# A minibinder against a bacterial GAF domain protein

The target was a bacterial GAF domain-containing protein: MTDFDDALQRLQALIQTGDVRGALAVLNARTGHRFTALYRFDDDVLRNVWFFDREQPEREAVEAMPVRASYCVFVRDRRATFRVDDADTDDRVADHPKRDQIRAYCGVPLLDDAGRMFGTVCHFDYRPLRISDENIALMEALAPLLQRYSANAGECEVDDAALALGEAACTSGPSANRPPLSAP

The starting binder had 64 residues, with three helices and a proline-rich tail: DEFEEALRFLAERWGVSEDFILRWLEERARRRGYSPEEAEARIEARFLIRLYRFDKGRPPPPPP

Predicted starting complex, target first:
Amino acid sequence: MTDFDDALQRLQALIQTGDVRGALAVLNARTGHRFTALYRFDDDVLRNVWFFDREQPEREAVEAMPVRASYCVFVRDRRATFRVDDADTDDRVADHPKRDQIRAYCGVPLLDDAGRMFGTVCHFDYRPLRISDENIALMEALAPLLQRYSANAGECEVDDAALALGEAACTSGPSANRPPLSAP
Amino acid sequence: DEFEEALRFLAERWGVSEDFILRWLEERARRRGYSPEEAEARIEARFLIRLYRFDKGRPPPPPP
Repeated sequence: MTDFDDALQRLQALIQTGDVRGALAVLNARTGHRFTALYRFDDDVLRNVWFFDREQPEREAVEAMPVRASYCVFVRDRRATFRVDDADTDDRVADHPKRDQIRAYCGVPLLDDAGRMFGTVCHFDYRPLRISDENIALMEALAPLLQRYSANAGECEVDDAALALGEAACTSGPSANRPPLSAP
Repeated sequence: DEFEEALRFLAERWGVSEDFILRWLEERARRRGYSPEEAEARIEARFLIRLYRFDKGRPPPPPP
């Protein structure tokens, strides 16, 4: 069994037990990148679902930002893997607000069963770094398995139609009194 | 006002300018077909304030 096949089998087992963050840690350990994360698109808002920081492995983060404020915008718009070894020398990100902070990035699209892109899984760092084609291929091979584990519980979102009618936009079903569990 | 607080806070949190956020909100409104007048301003201001209220109560991410 090849090293790629061994790694893939291990990652699949972690994901199947629900340990997605553990799978991200295993992926991360194969690279020099400090961070490995899974993000979901909520329209034009990027929401973190799973996060691993090798320097602070016990830490979890949940945050939201405009998709355009992240390099994930390039994965979304290209509908393909996007990699930056050094943002300082990559003209594609020259005008991006993260250019001075996030020097290395590699993101892979997450597709649902209908082929629609719903998110990304990515490695990134404050330093310039390269990633092997094998480790990109590993992320791409895992992407279909991550679909089930990328859902977001009870998100509060402004509904344009409800605003026009004066109704609360933050409803998740029959009960309008259920508190939101995460950022809108 | 709370919208201005949200702009200032989120610009710093997200590492972007306040103008970046204003342009982003304008693009959102245009894409949704709202008029640029009253409805657009109210809807996008409430959206930004909701993001701010959620994020303000959370610890910042570690510095880069």

The site mixed greasy and charged surfaces. The binder's Trp14, Phe20 and Trp24 gathered around the target's Pro66, with the target's Val45, Met65 and Pro97 nearby. Arginines on binder helix 2 faced the target's acidic loop at Asp43 and Asp44, while binder Glu27 paired with target Arg68.

Every structure here was a computer model, and every binding outcome a prediction drawn from it rather than a measurement. Each design was made from the current lead, the best so far, and compared with it.

## Helix 2 and its neighbours

We began with R32F and L51Y, and predicted binding was far weaker. Binder Arg32 had formed salt bridges with target Asp43 and Asp160, which phenylalanine cannot do, while Leu51 had only grazed target Arg47. The complex could not be modelled reliably, so neither mutation could be singled out.

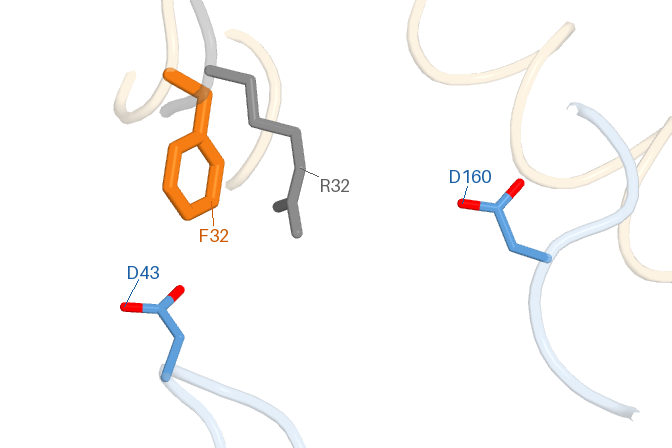
R32F with target Asp43 and Asp160; in the close-ups, old side chains are gray, new ones orange and target residues blue. The close-ups each come from a single predicted structure, whose polar contacts are dashed; the text counts only contacts that most of the models share.

The design with V16L and R23K ranked worse. In the loop after helix 1, leucine reached target Pro66 and Ala69 as well as valine's partner, Pro97. Lysine, like the arginine before it, hardly met target Arg68. The binder shifted, but the contacts offered no clear explanation.

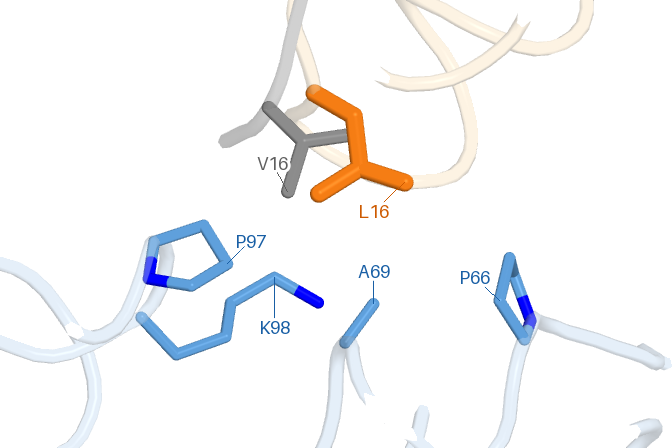
V16L with target Pro66, Ala69, Pro97 and Lys98.

W24E, R31K and F54I made a far poorer predicted binder, with no trustworthy pose. Binder Trp24 had hydrogen-bonded to target Asp44 and rested against Val45, Pro66 and Arg68. Glutamate there, beside an acidic loop, was a plausible culprit. However, Arg31 had also bridged target Asp43 and Asp44; only Phe54 had lacked a steady partner.

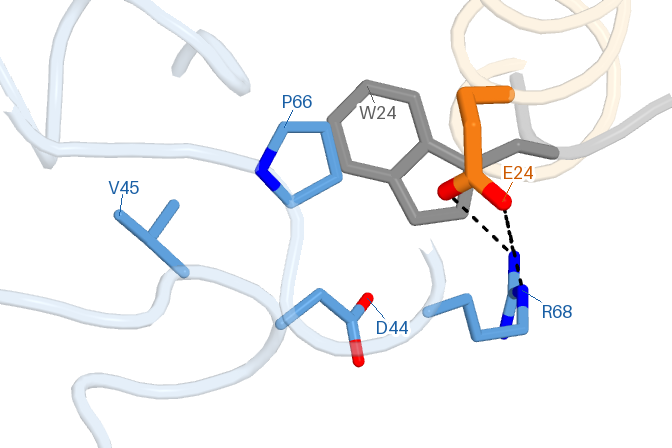
W24E with target Asp44, Val45, Pro66 and Arg68.

With W14F and F20M, the design was predicted to bind far worse, and its placement was again uncertain. Trp14, on helix 1, had covered target Ala64 through Pro66 and donated a hydrogen bond to the Ala64 backbone. Phenylalanine lacks that donor, and methionine lacks the flat ring that binder Phe20 had set against target Pro66 and Pro97. Either loss could have mattered. The starting design remained the current lead.

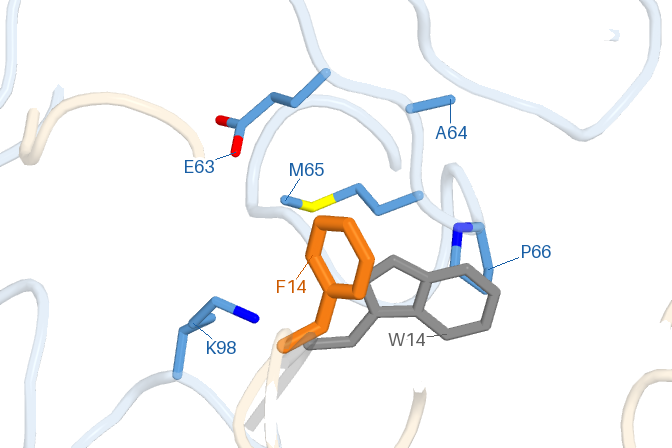
W14F, laid onto the earlier design's pose, with target Ala64, Met65, Pro66 and Lys98.

## Helix 3 and the flanking contacts

F54E and D55L ranked better and became the current lead. Neither helix 3 position had held a steady contact before. Now Glu54 formed a salt bridge with target Arg47, and Leu55 lay against target Glu63 and Ala64, probably a better home for leucine than for another acid. As the binder shifted, its Arg13 gained a hydrogen bond to the target's Val62 backbone, though its Arg32 let go of target Asp160.

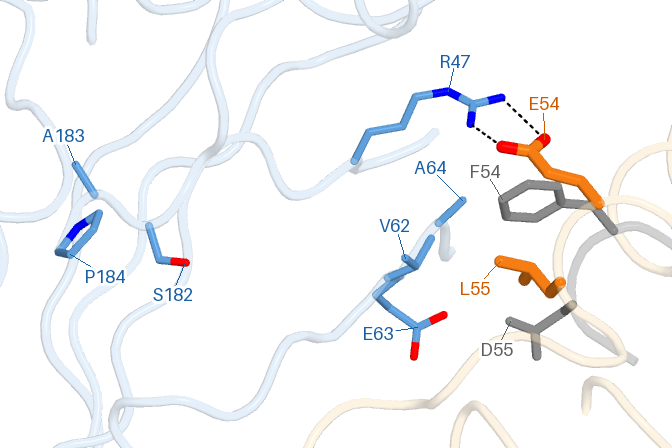
F54E and D55L with target Arg47, Val62, Glu63 and Ala64.

R13P with E27K was far inferior by the score. Proline, which also tends to disrupt helices, surrendered Arg13's bond to the target's Val62 backbone and its salt bridge with Glu63. Lys27 put a positive charge beside target Arg68, replacing attraction with likely repulsion.

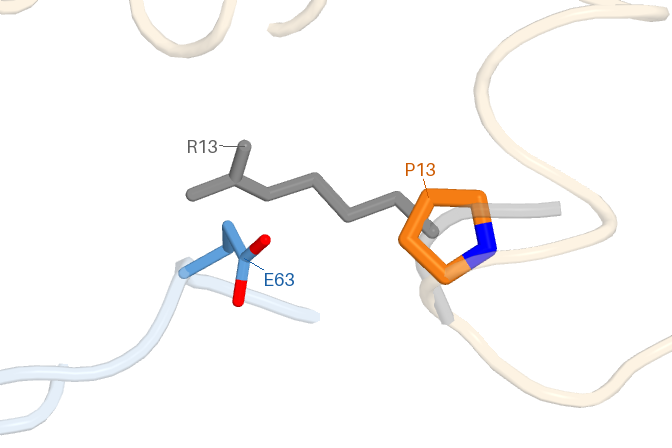
R13P with target Glu63, the old binder laid onto the new pose.

For I43A and E54A, predicted binding was far weaker. Binder position 43 made no steady contact either way. Ala54 lost the bridge to target Arg47 and touched Ala164 and Leu165 instead. The binder moved, and its Phe47 left target Val45. This suggested that the bridge helped position helix 3, although I43A might have contributed.

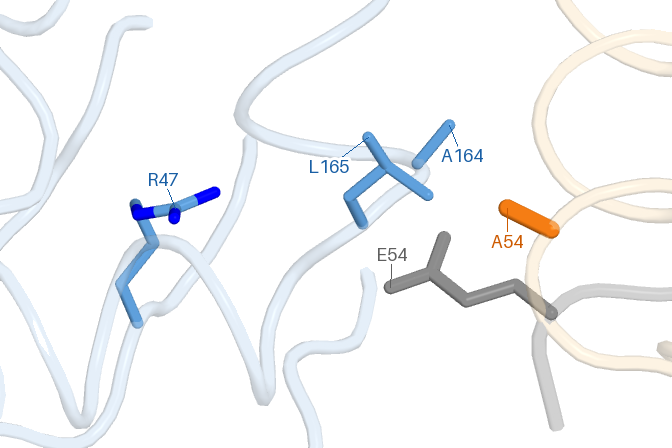
E54A with target Arg47, Ala164 and Leu165.

V16Y, R32V and L55I together ranked far worse. Tyr16 added a hydrogen bond to the target's Ala69 backbone, but Val32 lost target Asp43, and Ile55 touched target Glu63 without Ala64. The pose changed too. Both larger residues at binder position 16 had thus added contacts in poorer designs, though neither was tested alone.

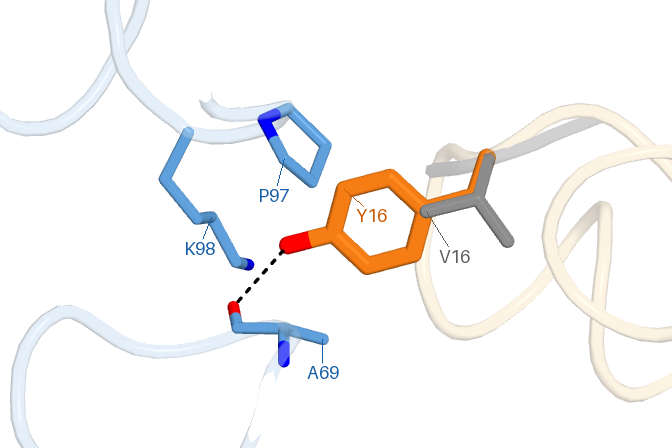
V16Y with target Ala69, Pro97 and Lys98, the old binder laid onto the new pose.

## The tail and the helical contacts

E27D and P63Q gave stronger predicted binding, and this design became the current lead. The shorter Asp27 kept the bridge to target Arg68. In the tail, Pro63 had merely brushed target Tyr126, whereas Gln63 hydrogen-bonded to target Glu63 and Lys98 and leaned on Met65. An amide can both donate and accept hydrogen bonds, which suits oppositely charged neighbours. The tail resettled, bringing Pro61 onto target Ala61 and Val62, and Pro62 onto target Phe124. Glutamine looked the likelier contributor, but was not isolated.

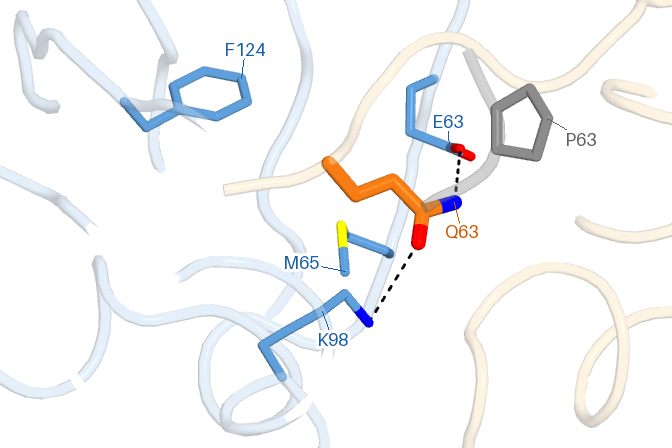
P63Q with target Glu63, Met65, Lys98 and Phe124, the old binder laid onto the new pose.

The W24I and P61E design was a poorer predicted binder. Ile24 still reached target Pro66 and Arg68, but not Asp44 or Val45. Glu61 gained a salt bridge to target Arg59 and a backbone hydrogen bond to Glu63, while losing Val62. Those gains apparently did not offset the losses in the shifted complex.

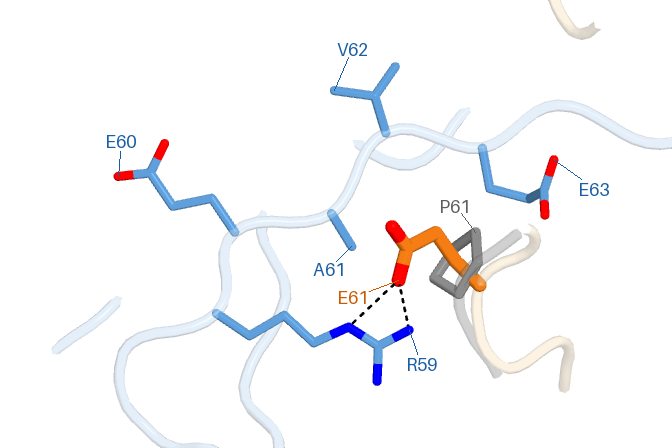
P61E with target Arg59, Ala61, Val62 and Glu63.

R13N and Q63I ranked far worse. Asn13 hydrogen-bonded to target Glu63, but lacked arginine's charge and its bond to the Val62 backbone. Ile63 still lay against target Met65 and Lys98, without glutamine's hydrogen bonds. Nonpolar contact alone seemed a poor substitute, although both positions had lost polar interactions.

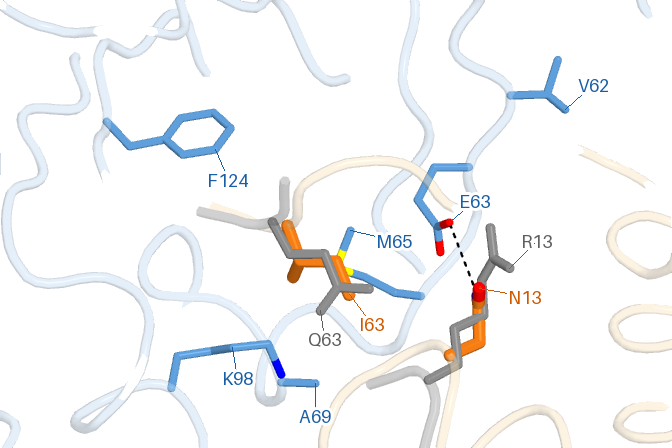
Q63I and R13N with target Val62, Glu63, Met65 and Lys98.

Combining L55R with Q63H gave a design far inferior by the score. Arg55 bridged to target Glu63 and bonded to the Ala64 backbone, yet His63 retained only target Met65. Binder Arg13 and Trp14 also lost contacts along that strand, so the new arginine may have crowded an already occupied surface.

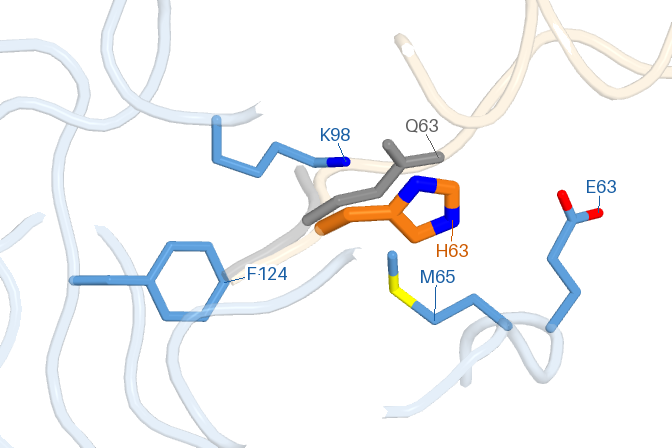
Q63H with target Glu63, Met65, Lys98 and Phe124.

W24V, R46K and P62V were together predicted to bind far worse. Of tryptophan's target partners, Val24 kept only Arg68. In the tail, valine kept target Arg59 but lost the Phe35, Phe51 and Phe124 rings that had cradled proline. Binder position 46 had no steady partner before or after, so the two shrunken contact patches were the likelier cause.

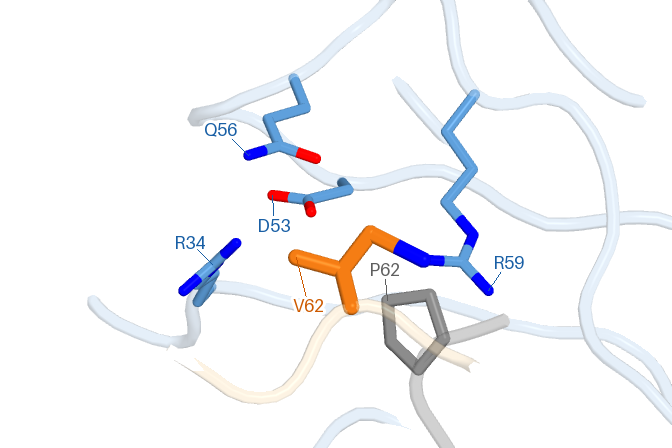
P62V with target Arg34, Asp53, Gln56 and Arg59, the old binder laid onto the new pose.

## Helices 2 and 3 and the loops

Predicted binding was far weaker with F20R and L51I. Binder Phe20 had fitted among target Pro66, Arg68, Ala69 and Pro97, whereas arginine only skimmed Asp95 and Pro97. A positive charge probably suited that largely nonpolar patch beside Arg68 poorly. Binder position 51 stayed marginal.

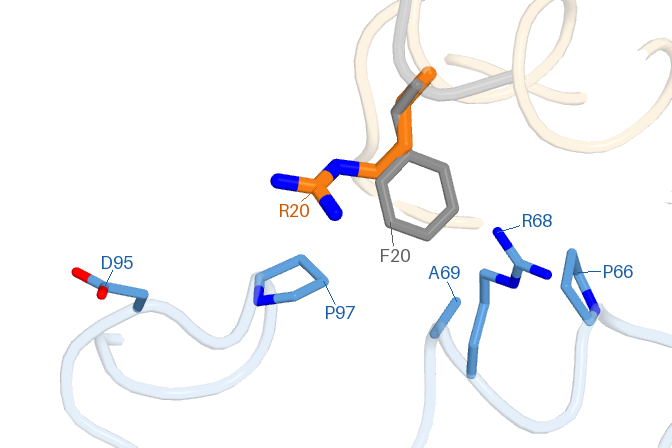
F20R with target Pro66, Arg68, Ala69, Asp95 and Pro97.

Y34E, E40L and I43D produced a better predicted binder, which became the current lead. These binder positions, in helix 3 and the loop before it, had no steady target contact before or after, and binder Phe20 even lost target Pro66. The contacts did not explain the gain.

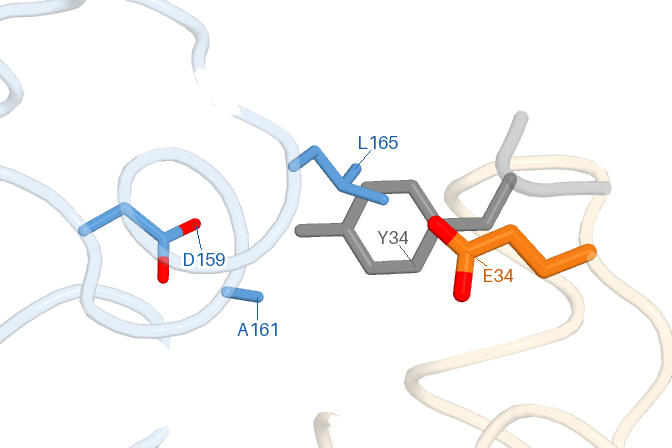
Y34E with target Asp159, Ala161 and Leu165.

The design carrying R31F and D43E ranked worse. Phe31 exchanged arginine's bridges to target Asp43 and Asp44 for contact with Arg178 and Pro179, near the target's C terminus. Binder position 43 remained unengaged, so the lost charge pairing was the more visible explanation.

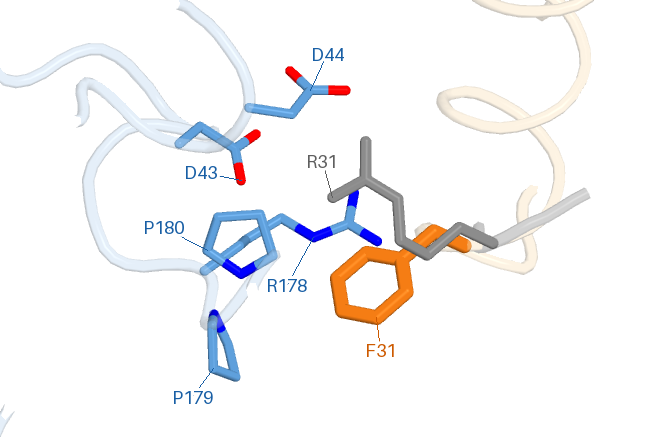
R31F with target Asp43, Asp44, Arg178 and Pro179.

L51R with E54D was a far poorer predicted binder. Arg51 found no firm partner, and Asp54 lost the bridge to target Arg47, perhaps because it was too short. The binder shifted, and its Arg13 and Trp14 lost their hydrogen bonds to the target backbone. Unlike position 27, position 54 had not kept its partner when shortened.

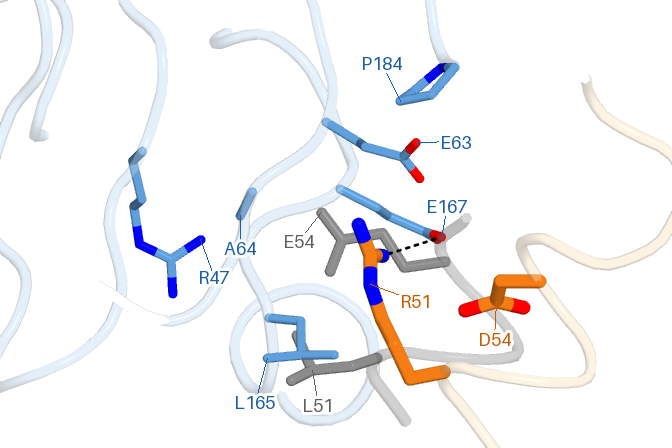
L51R and E54D with target Arg47, Glu63, Ala64 and Glu167.

R28H and P64D ranked far worse. Histidine, shorter and mostly neutral, gave up Arg28's bridges to target Asp43 and Asp44. The binder's terminal Pro64 had nestled against target Tyr39, Tyr105 and Phe124, with a backbone hydrogen bond to Tyr71. Aspartate abandoned that aromatic pocket, and neighbouring tail contacts loosened.

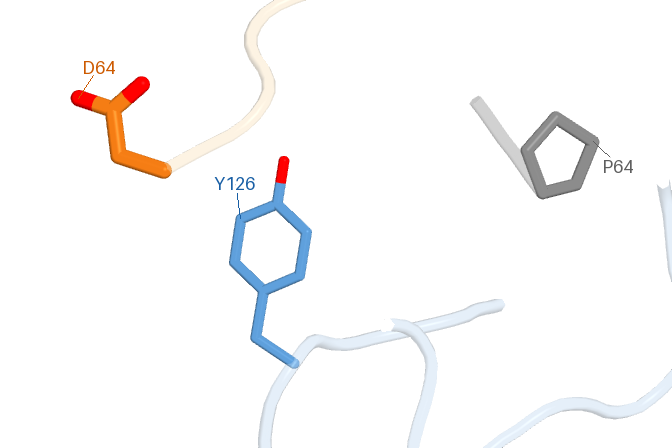
P64D with target Tyr126, the old binder laid onto the new pose.

## The whole interface

The best design carried E27D, Y34E, E40L, I43D, F54E, D55L and P63Q. It ranked far better than the start, with a confidently modelled interface.

Its sequence was: DEFEEALRFLAERWGVSEDFILRWLEDRARRRGESPEEALARDEARFLIRLYRELKGRPPPPQP

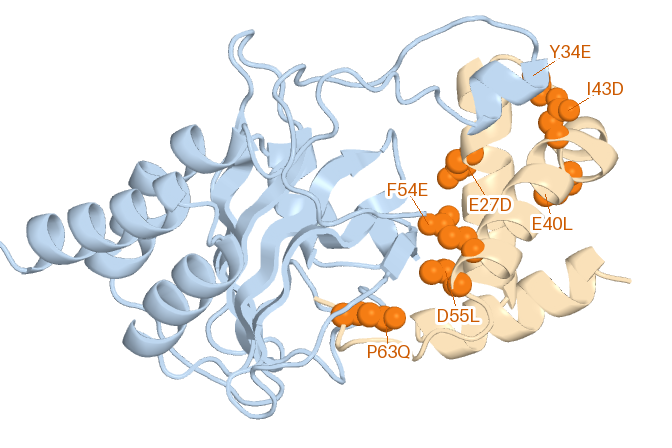
The final complex, with the target pale blue, the binder pale orange and side chains that differ from the start as orange spheres.

Because mutations always came in groups, the preferences at single positions were inferences. The predictions favored aromatic binder residues, Trp14, Phe20 and Trp24, over the target surface around Pro66, with both tryptophans also supplying hydrogen bonds. Around them, they favored matched charges on the binder: Arg28 and Arg31 for target Asp43 and Asp44, Arg13 for target Glu63, an acid at 27 for target Arg68, and glutamate at 54 for target Arg47.

They also favored binder Leu55 against the target's Glu63 and Ala64, prolines at binder positions 62 and 64 against the target's aromatic rings, and binder Gln63 between target Glu63 and Lys98. They disfavored designs that shrank the binder's contacting aromatics, put positive charge beside target Arg68, charged the terminal proline's position, or traded established salt bridges and hydrogen bonds for new contacts elsewhere.